Side-chain recognition between a minibinder and elongation factor 1 epsilon-1

The starting design is a 63-residue minibinder whose two helices lie against a largely helical face of its target, the GST C-terminal domain of eukaryotic translation elongation factor 1 epsilon-1 from Cricetulus griseus.

Starting design: SARLRKLRVKRRPLERVLEIADYLIRKEPPGSPYRMGDENAYRIAMRLYRIVVREIAEEEAAQ

Target: HLVKQASKEHLLGSTAEEKALVQQWLEYRITQVDGHSSKEDTHTLLKDLNSYLEDKVYLAGYNITLADILLYYGLHRFIVDLTVQEKEKYLNVSRWFCHIQHYPDIRQHLSSVVFIKNRLYANS

Predicted complex (target, then binder):
């Protein structure tokens, strides 16, 4: 319990720069994810996010933050409907999403999205 | 004072983040699987926010 409480200090970002990134990602969810969700907008969003995540485990810094959690919830309705080929196209998004949904107590009542893990980690 | 202003600058981004998080969670109808439960990150972030607010209040009382 106490360890849980202490580790939660990173959820808002650890540095001023990370706190700003967390805020930027939450604004992004309002304006870009929850705004217009046409298929064209979704494709552009996933393409841009995939590029951003190329060298990252988390959206902000080196720890899970509210950015990861709230973007996971905001993107779930799009990711759940992706084909296998689309999940491969957005490989970095798929890797990130799979990683976040593995965290305890994050997914809760959302369906678990299936990924073929050998494709997520088979790249050289 | 400069210290209090510096603490308030630190608090302002946290307040915005928590406002957005609260909005995103509460916009989902009760019973929706997209509505986060009581034990999720929103409640955790509110606890961290309260720590920062308390730090500012303690600094104000010391002035």
């Amino acid at each position: 319990h106490l360890v849980k409480q202490a580790s939660k200090e990173h959820l808002l970002g650890s540095t001023a720069e990370e706190k700003a990134l967390v805020q930027q990602w939450l604004e992004y969810r309002i304006t870009q994810v929850d705004g217009h969700s046409s298929k064209e907008d979704t494709h552009t969003l996933l393409k841009d996010l995939n590029s951003y995540l190329e060298d990252k485990v988390y959206l902000a810094g080196y720890n899970i933050t509210l950015a990861d959690i709230l973007l996971y919830y905001g993107l779930h309705r799009f990711i759940v409907d992706l084909t296998v080929q689309e999940k491969e196209k957005y490989l970095n998004v798929s890797r990130w999403f799979c990683h976040i949904q593995h965290y305890p107590d994050i997914r809760q009542h959302l369906s678990s999205v299936v990924f073929i893990k050998n494709r997520l980690y088979a790249n050289s | 004072s400069a210290r209090l202003r510096k603490l308030r600058v630190k608090r302002r981004p946290l307040e915005r983040v928590l406002e957005i998080a609260d909005y995103l969670i509460r916009k989902e109808p009760p019973g929706s699987p997209y509505r986060m439960g009581d034990e999720n990150a929103y409640r955790i972030a509110m606890r961290l926010y309260r720590i920062v607010v308390r730090e500012i209040a303690e600094e104000e009382a010391a002035q």

On the binder's first helix, I20 and L24 cover a patch formed by target L26, E27, R29, I30 and L70, while R16 pairs with target E27. In the connecting loop, E28 pairs with target R77. The second helix sets Y34 against target H76, R77 and L110, M36 against target I69, L70 and Y73, and I44 and L48 against the region of target K8, L11 and L12.

Every structure here is computed, and every statement about binding is inferred from those models without measurement. Each step makes a substitution in the incumbent, the best binder design so far.

Step 1. With E28Q, predicted affinity falls sharply. The loop glutamate forms a salt bridge with target R77, and glutamine keeps its approximate shape while removing its charge. The variant cannot be placed reliably on the target, which suggests that the charge pair helps to anchor the turn between the helices.

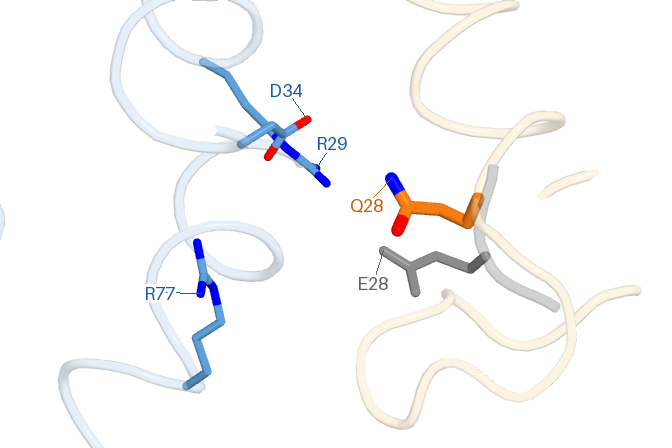
E28Q beside target R29, D34 and R77, with the old side chain gray, the new one orange and target residues blue. Throughout, dashed lines are the polar contacts of just the one model drawn; some don't hold up in repeat predictions, and the text doesn't count them.

Step 2. R16L is predicted to be strongly deleterious. Arginine lies against target Q23 and pairs with target E27, whereas the leucine variant has no dependable binding geometry. A hydrocarbon side chain offers these polar neighbours neither charge nor hydrogen bonds, a likely source of the penalty.

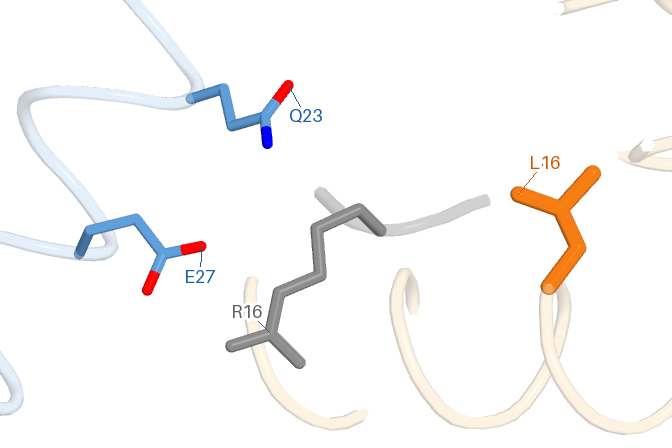
R16L, laid onto the earlier design's pose, with target Q23 and E27.

Step 3. R16Y brings a large decrease in predicted affinity. The arginine contacts with target Q23 and E27 again give way to an uncertain pose. Tyrosine can form hydrogen bonds, but its hydroxyl sits on a bulky, rigid ring that may be unable to present it to either partner.

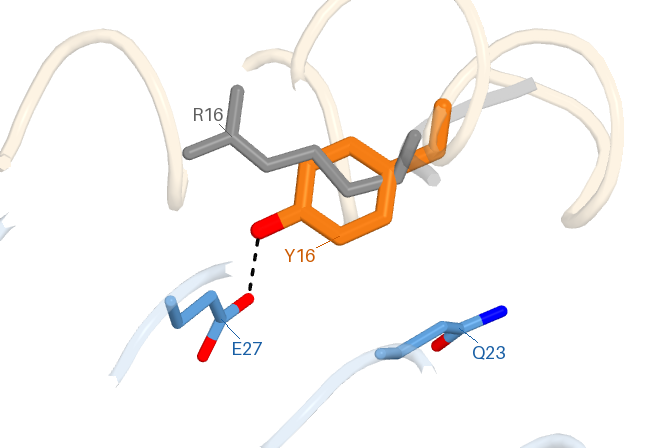
R16Y with target Q23 and E27.

Step 4. Predicted affinity decreases with M36W. On the second helix, the flexible methionine fits against target I69, L70 and Y73. Tryptophan is also hydrophobic but may be too broad for this space, although the variant yields no trustworthy complex in which to check. The starting design remains the incumbent.

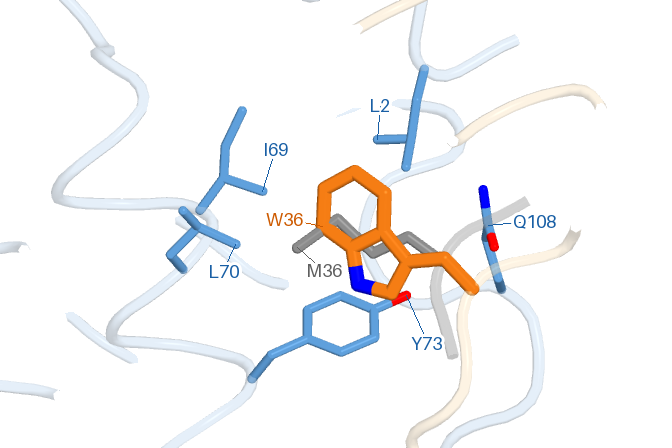
M36W among target L2, I69, L70, Y73 and Q108.

Step 5. With L48N, predicted affinity rises, and the variant becomes the incumbent. Leucine on the second helix rests on target K8 and L12, while asparagine only grazes target A6, S7 and K8. The binder also shifts: V17 moves from target Q23 to L26, P33 reaches target L110 and M36 reaches target H109, while I20 leaves target E27 and L24 leaves target L70. The benefit may come from this reseating, since asparagine itself contributes little contact.

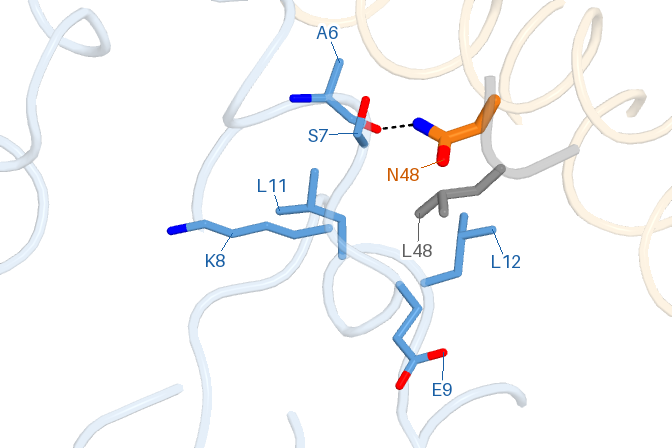
L48N near target A6, S7, K8, E9, L11 and L12.

Step 6. Y34F causes a steep fall in predicted affinity. Tyrosine, early in the second helix, hydrogen-bonds to target H76 and nestles against target H76, R77 and L110. Phenylalanine lacks only the hydroxyl, yet no reliable pose remains. The ring alone appears insufficient at this partly polar site.

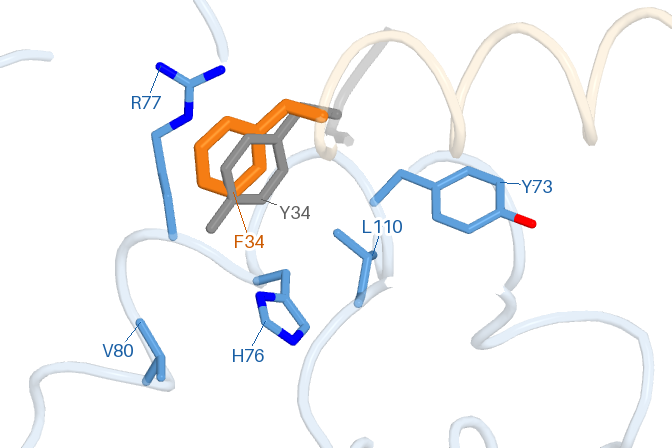
Y34F with target Y73, H76, R77, V80 and L110.

Step 7. G37A is predicted to be strongly beneficial and is carried forward alongside L48N. Glycine scarcely reaches target Y73, but the alanine methyl group sits against both target Y73 and L110, as binder P33 gives up its contact with the latter. Alanine probably fills a small hydrophobic gap, and its greater helix propensity may also steady the second helix.

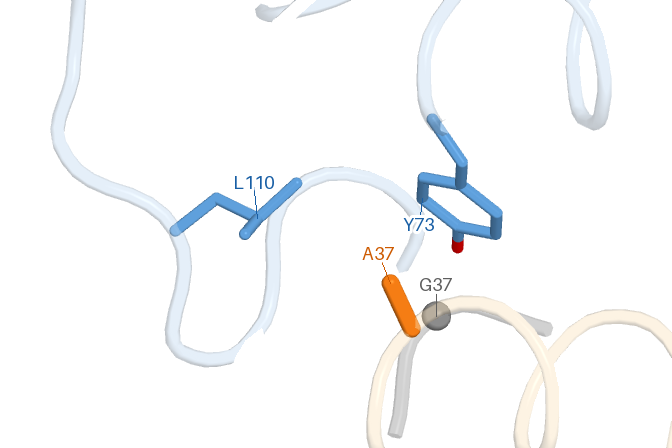
G37A beside target Y73 and L110.

Step 8. K10E is predicted to be neutral, and the incumbent keeps its lysine. Neither side chain holds a persistent contact with the target from this first-helix position, which may explain why even a reversal of charge makes little difference.

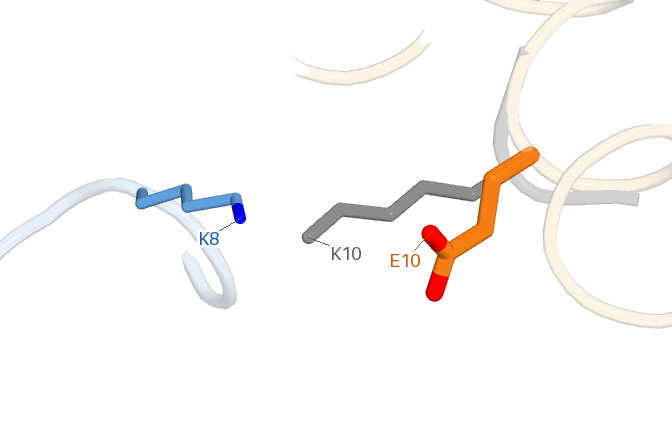
K10E shown with target K8.

Step 9. Predicted affinity falls markedly with L24K. In the incumbent, this first-helix leucine lies against target R29 and D34, while the lysine variant finds no well-defined placement. Lysine could in principle pair with the aspartate, but it also brings positive charge toward the arginine and removes a branched nonpolar surface. Those costs seem to dominate.

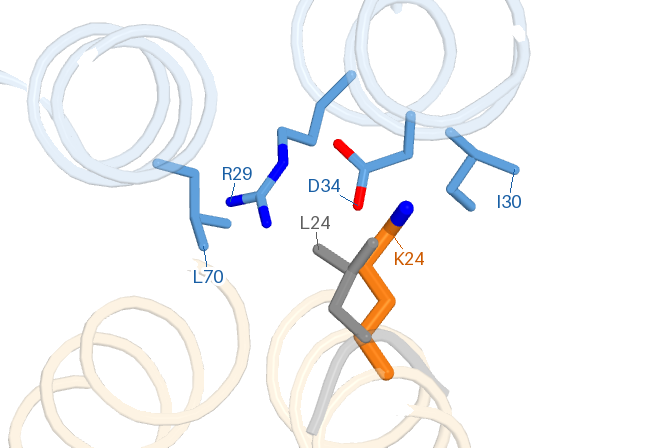
L24K, laid onto the earlier design's pose, with target R29, I30, D34 and L70.

Step 10. Y34D is predicted to be deleterious. Aspartate only brushes target R77 and L110, losing the ring's packing and the hydrogen bonds to target H76 and the backbone of target R77. Binder E28 switches its salt bridge from target R77 to R29, R16 gains contact with target Q23, and V17 replaces I44 against target L66. Together with Y34F, this suggests that the site needs both ring and hydroxyl.

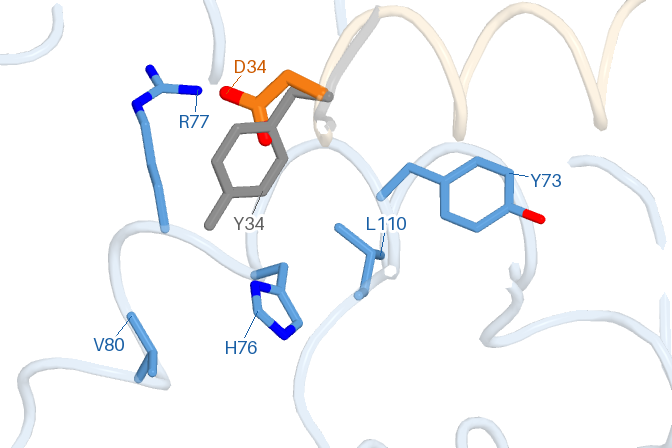
Y34D with target Y73, H76, R77, V80 and L110.

Step 11. R43H leaves predicted affinity essentially unchanged and is not retained. Arginine on the second helix makes only glancing contact with target Q108, and histidine has no lasting partner. The position appears peripheral, with little to lose.

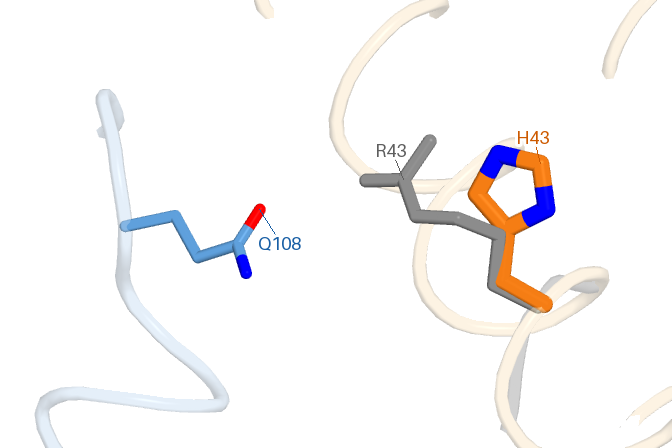
R43H shown with target Q108.

Step 12. M36L is predicted to be neutral, so methionine stays. In the incumbent's pose, M36 leans on target H109, and leucine does the same. A nonpolar side chain of similar size seems sufficient, in contrast to the much larger tryptophan tried in the starting design.

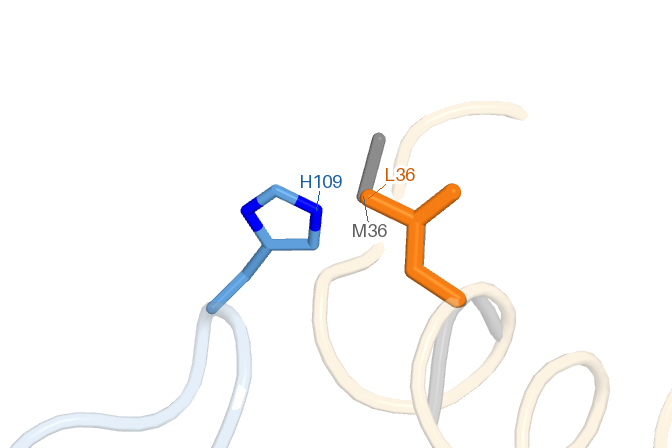
M36L beside target H109.

Step 13. Predicted affinity increases with P13L, which joins G37A and L48N in the incumbent. Proline hardly meets target Q23, whereas leucine spreads across target L12, K19 and Q23. Binder K10 gains contact with target L12 and V17 with target L66, while Y23 loses its packing against target I30 and I44 against target L66. The added nonpolar surface is a plausible cause, and replacing proline also restores a backbone hydrogen-bond donor to the first helix.

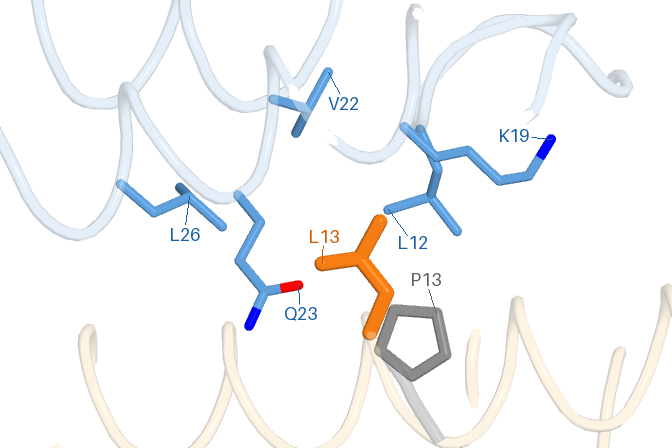
P13L among target L12, K19, V22, Q23 and L26.

Step 14. With the reversion A37G, predicted affinity decreases. Packing against target Y73 and L110 dwindles to a light touch on the tyrosine, and binder Y34 loses its hydrogen bond to the backbone of target R77. Binder P33 regains target L110, apparently without making up the loss. The methyl group thus matters in a second background, and alanine stays.

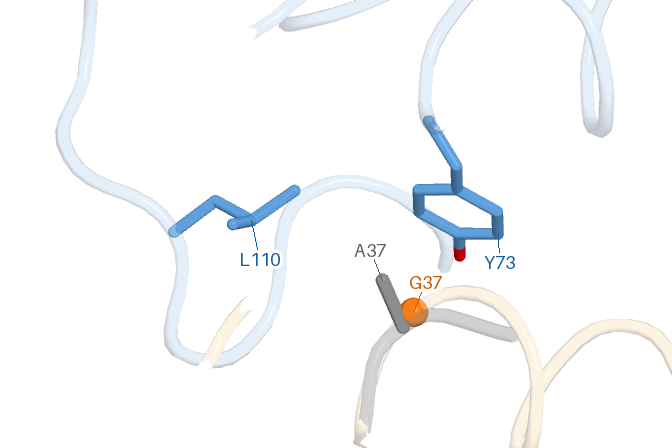
A37G beside target Y73 and L110.

Step 15. R16N is predicted to be neutral, and the incumbent stands. The salt bridge to target E27 is exchanged for a hydrogen bond to target Q23, and binder Y23 returns to target I30. Positive charge is therefore dispensable here, at least in this background. Set beside the leucine and tyrosine variants of the starting design, the result suggests that a well-placed polar group is what counts.

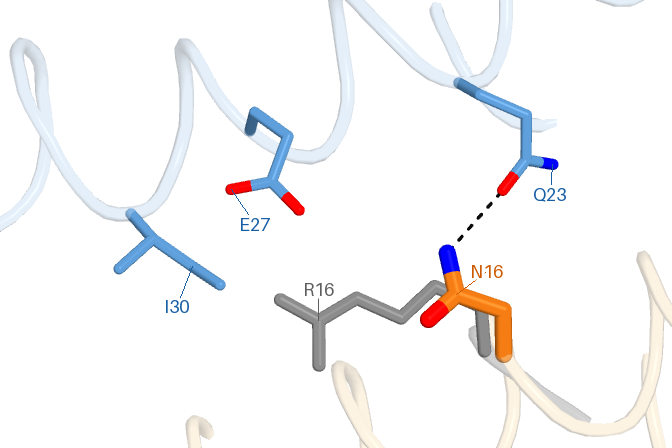
R16N with target Q23, E27 and I30.

Step 16. I44N produces a large fall in predicted affinity. Isoleucine on the second helix only skims target A6, L11, L66 and I69, and asparagine keeps no regular contact, although binder Y23 regains target I30. Such light contacts do not explain the size of the effect. A polar amide may be costly in these nonpolar surroundings, or it may weaken the binder's own helix.

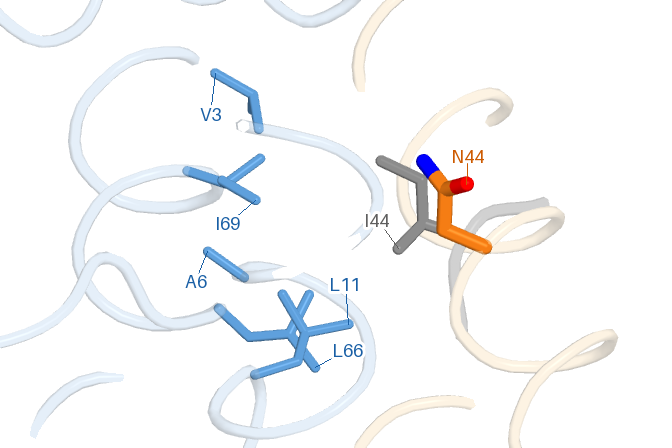
I44N near target V3, A6, L11, L66 and I69.

Step 17. A41W is predicted to be highly deleterious. Both alanine and tryptophan meet target L70 and Y73 from the second helix, so the contact partners alone give no explanation. One reasonable inference is that the helix approaches the target too closely here to accommodate an indole ring without strain.

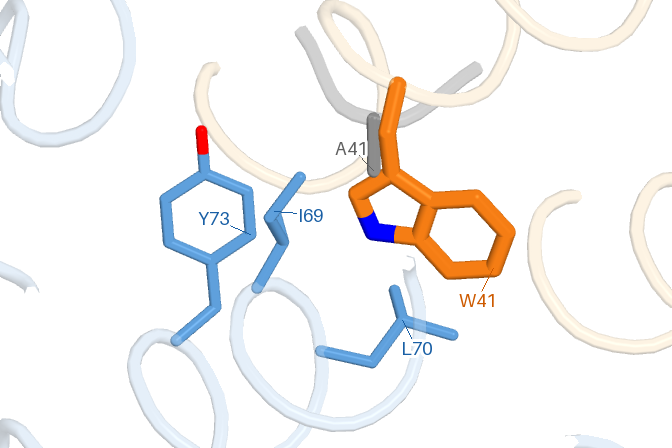
A41W beside target I69, L70 and Y73.

Step 18. Predicted affinity falls with L13F, and leucine is kept. Phenylalanine preserves the contacts with target L12 and Q23 but trades target K19 for V22. Farther along the helix, binder L24 loses target D34 while Y23 gains target I30. The flat, larger ring may fit less well than branched leucine, subtly altering how the helix sits.

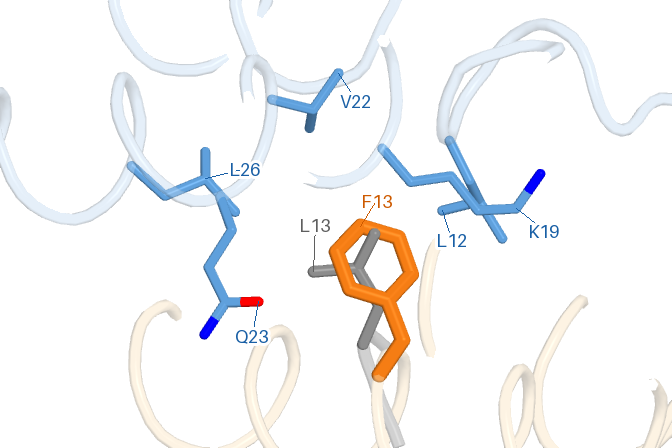
L13F among target L12, K19, V22, Q23 and L26.

The best design in the series is P13L/G37A/L48N, with a confidently modelled interface and a predicted affinity far above that of the start.

Final design: SARLRKLRVKRRLLERVLEIADYLIRKEPPGSPYRMADENAYRIAMRNYRIVVREIAEEEAAQ

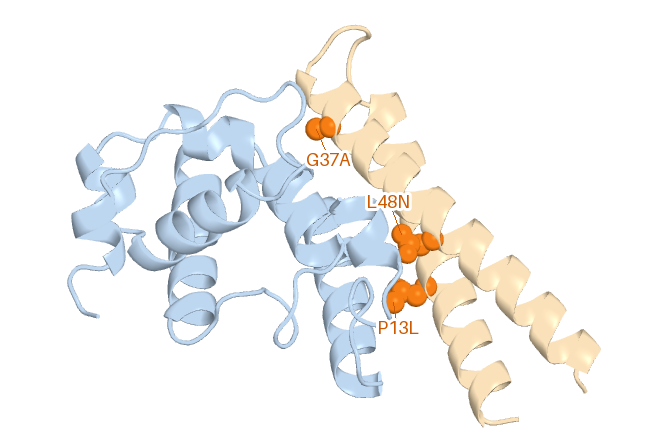
The whole final complex, with the target pale blue, the binder pale orange and the side chains that differ from the start as orange spheres.

Against this target, the predictions favor an aliphatic face on the binder's first helix. Leucine at position 13 covers target L12, K19 and Q23 and is preferred to proline or phenylalanine. V17 and I20, which are not varied here, continue the face across target L26, I30 and L66, and L24 completes it at target R29 and D34. On the second helix, the favored side chains facing target Y73 are small: alanine over glycine at 37, and alanine over tryptophan at 41. Position 36 accepts methionine or leucine, 44 prefers isoleucine to asparagine, and 48, at the edge, prefers asparagine to leucine.

Around this packing, the predictions favor specific polar partners: glutamate at 28 for target R77, tyrosine at 34 for target H76 and R77, and arginine or asparagine at 16 for target E27 or Q23. The final model also pairs binder D38 with target R29 and hydrogen-bonds binder N40 to target Y73 and the backbone of target D105, though no step tests these. Binder positions 10 and 43 tolerate the substitutions tried. The changes to avoid are bulky aromatics at 13, 16, 36 and 41, lysine at 24, a polar amide at 44, and loss of the charge at 28, the methyl group at 37, or either the ring or the hydroxyl at 34.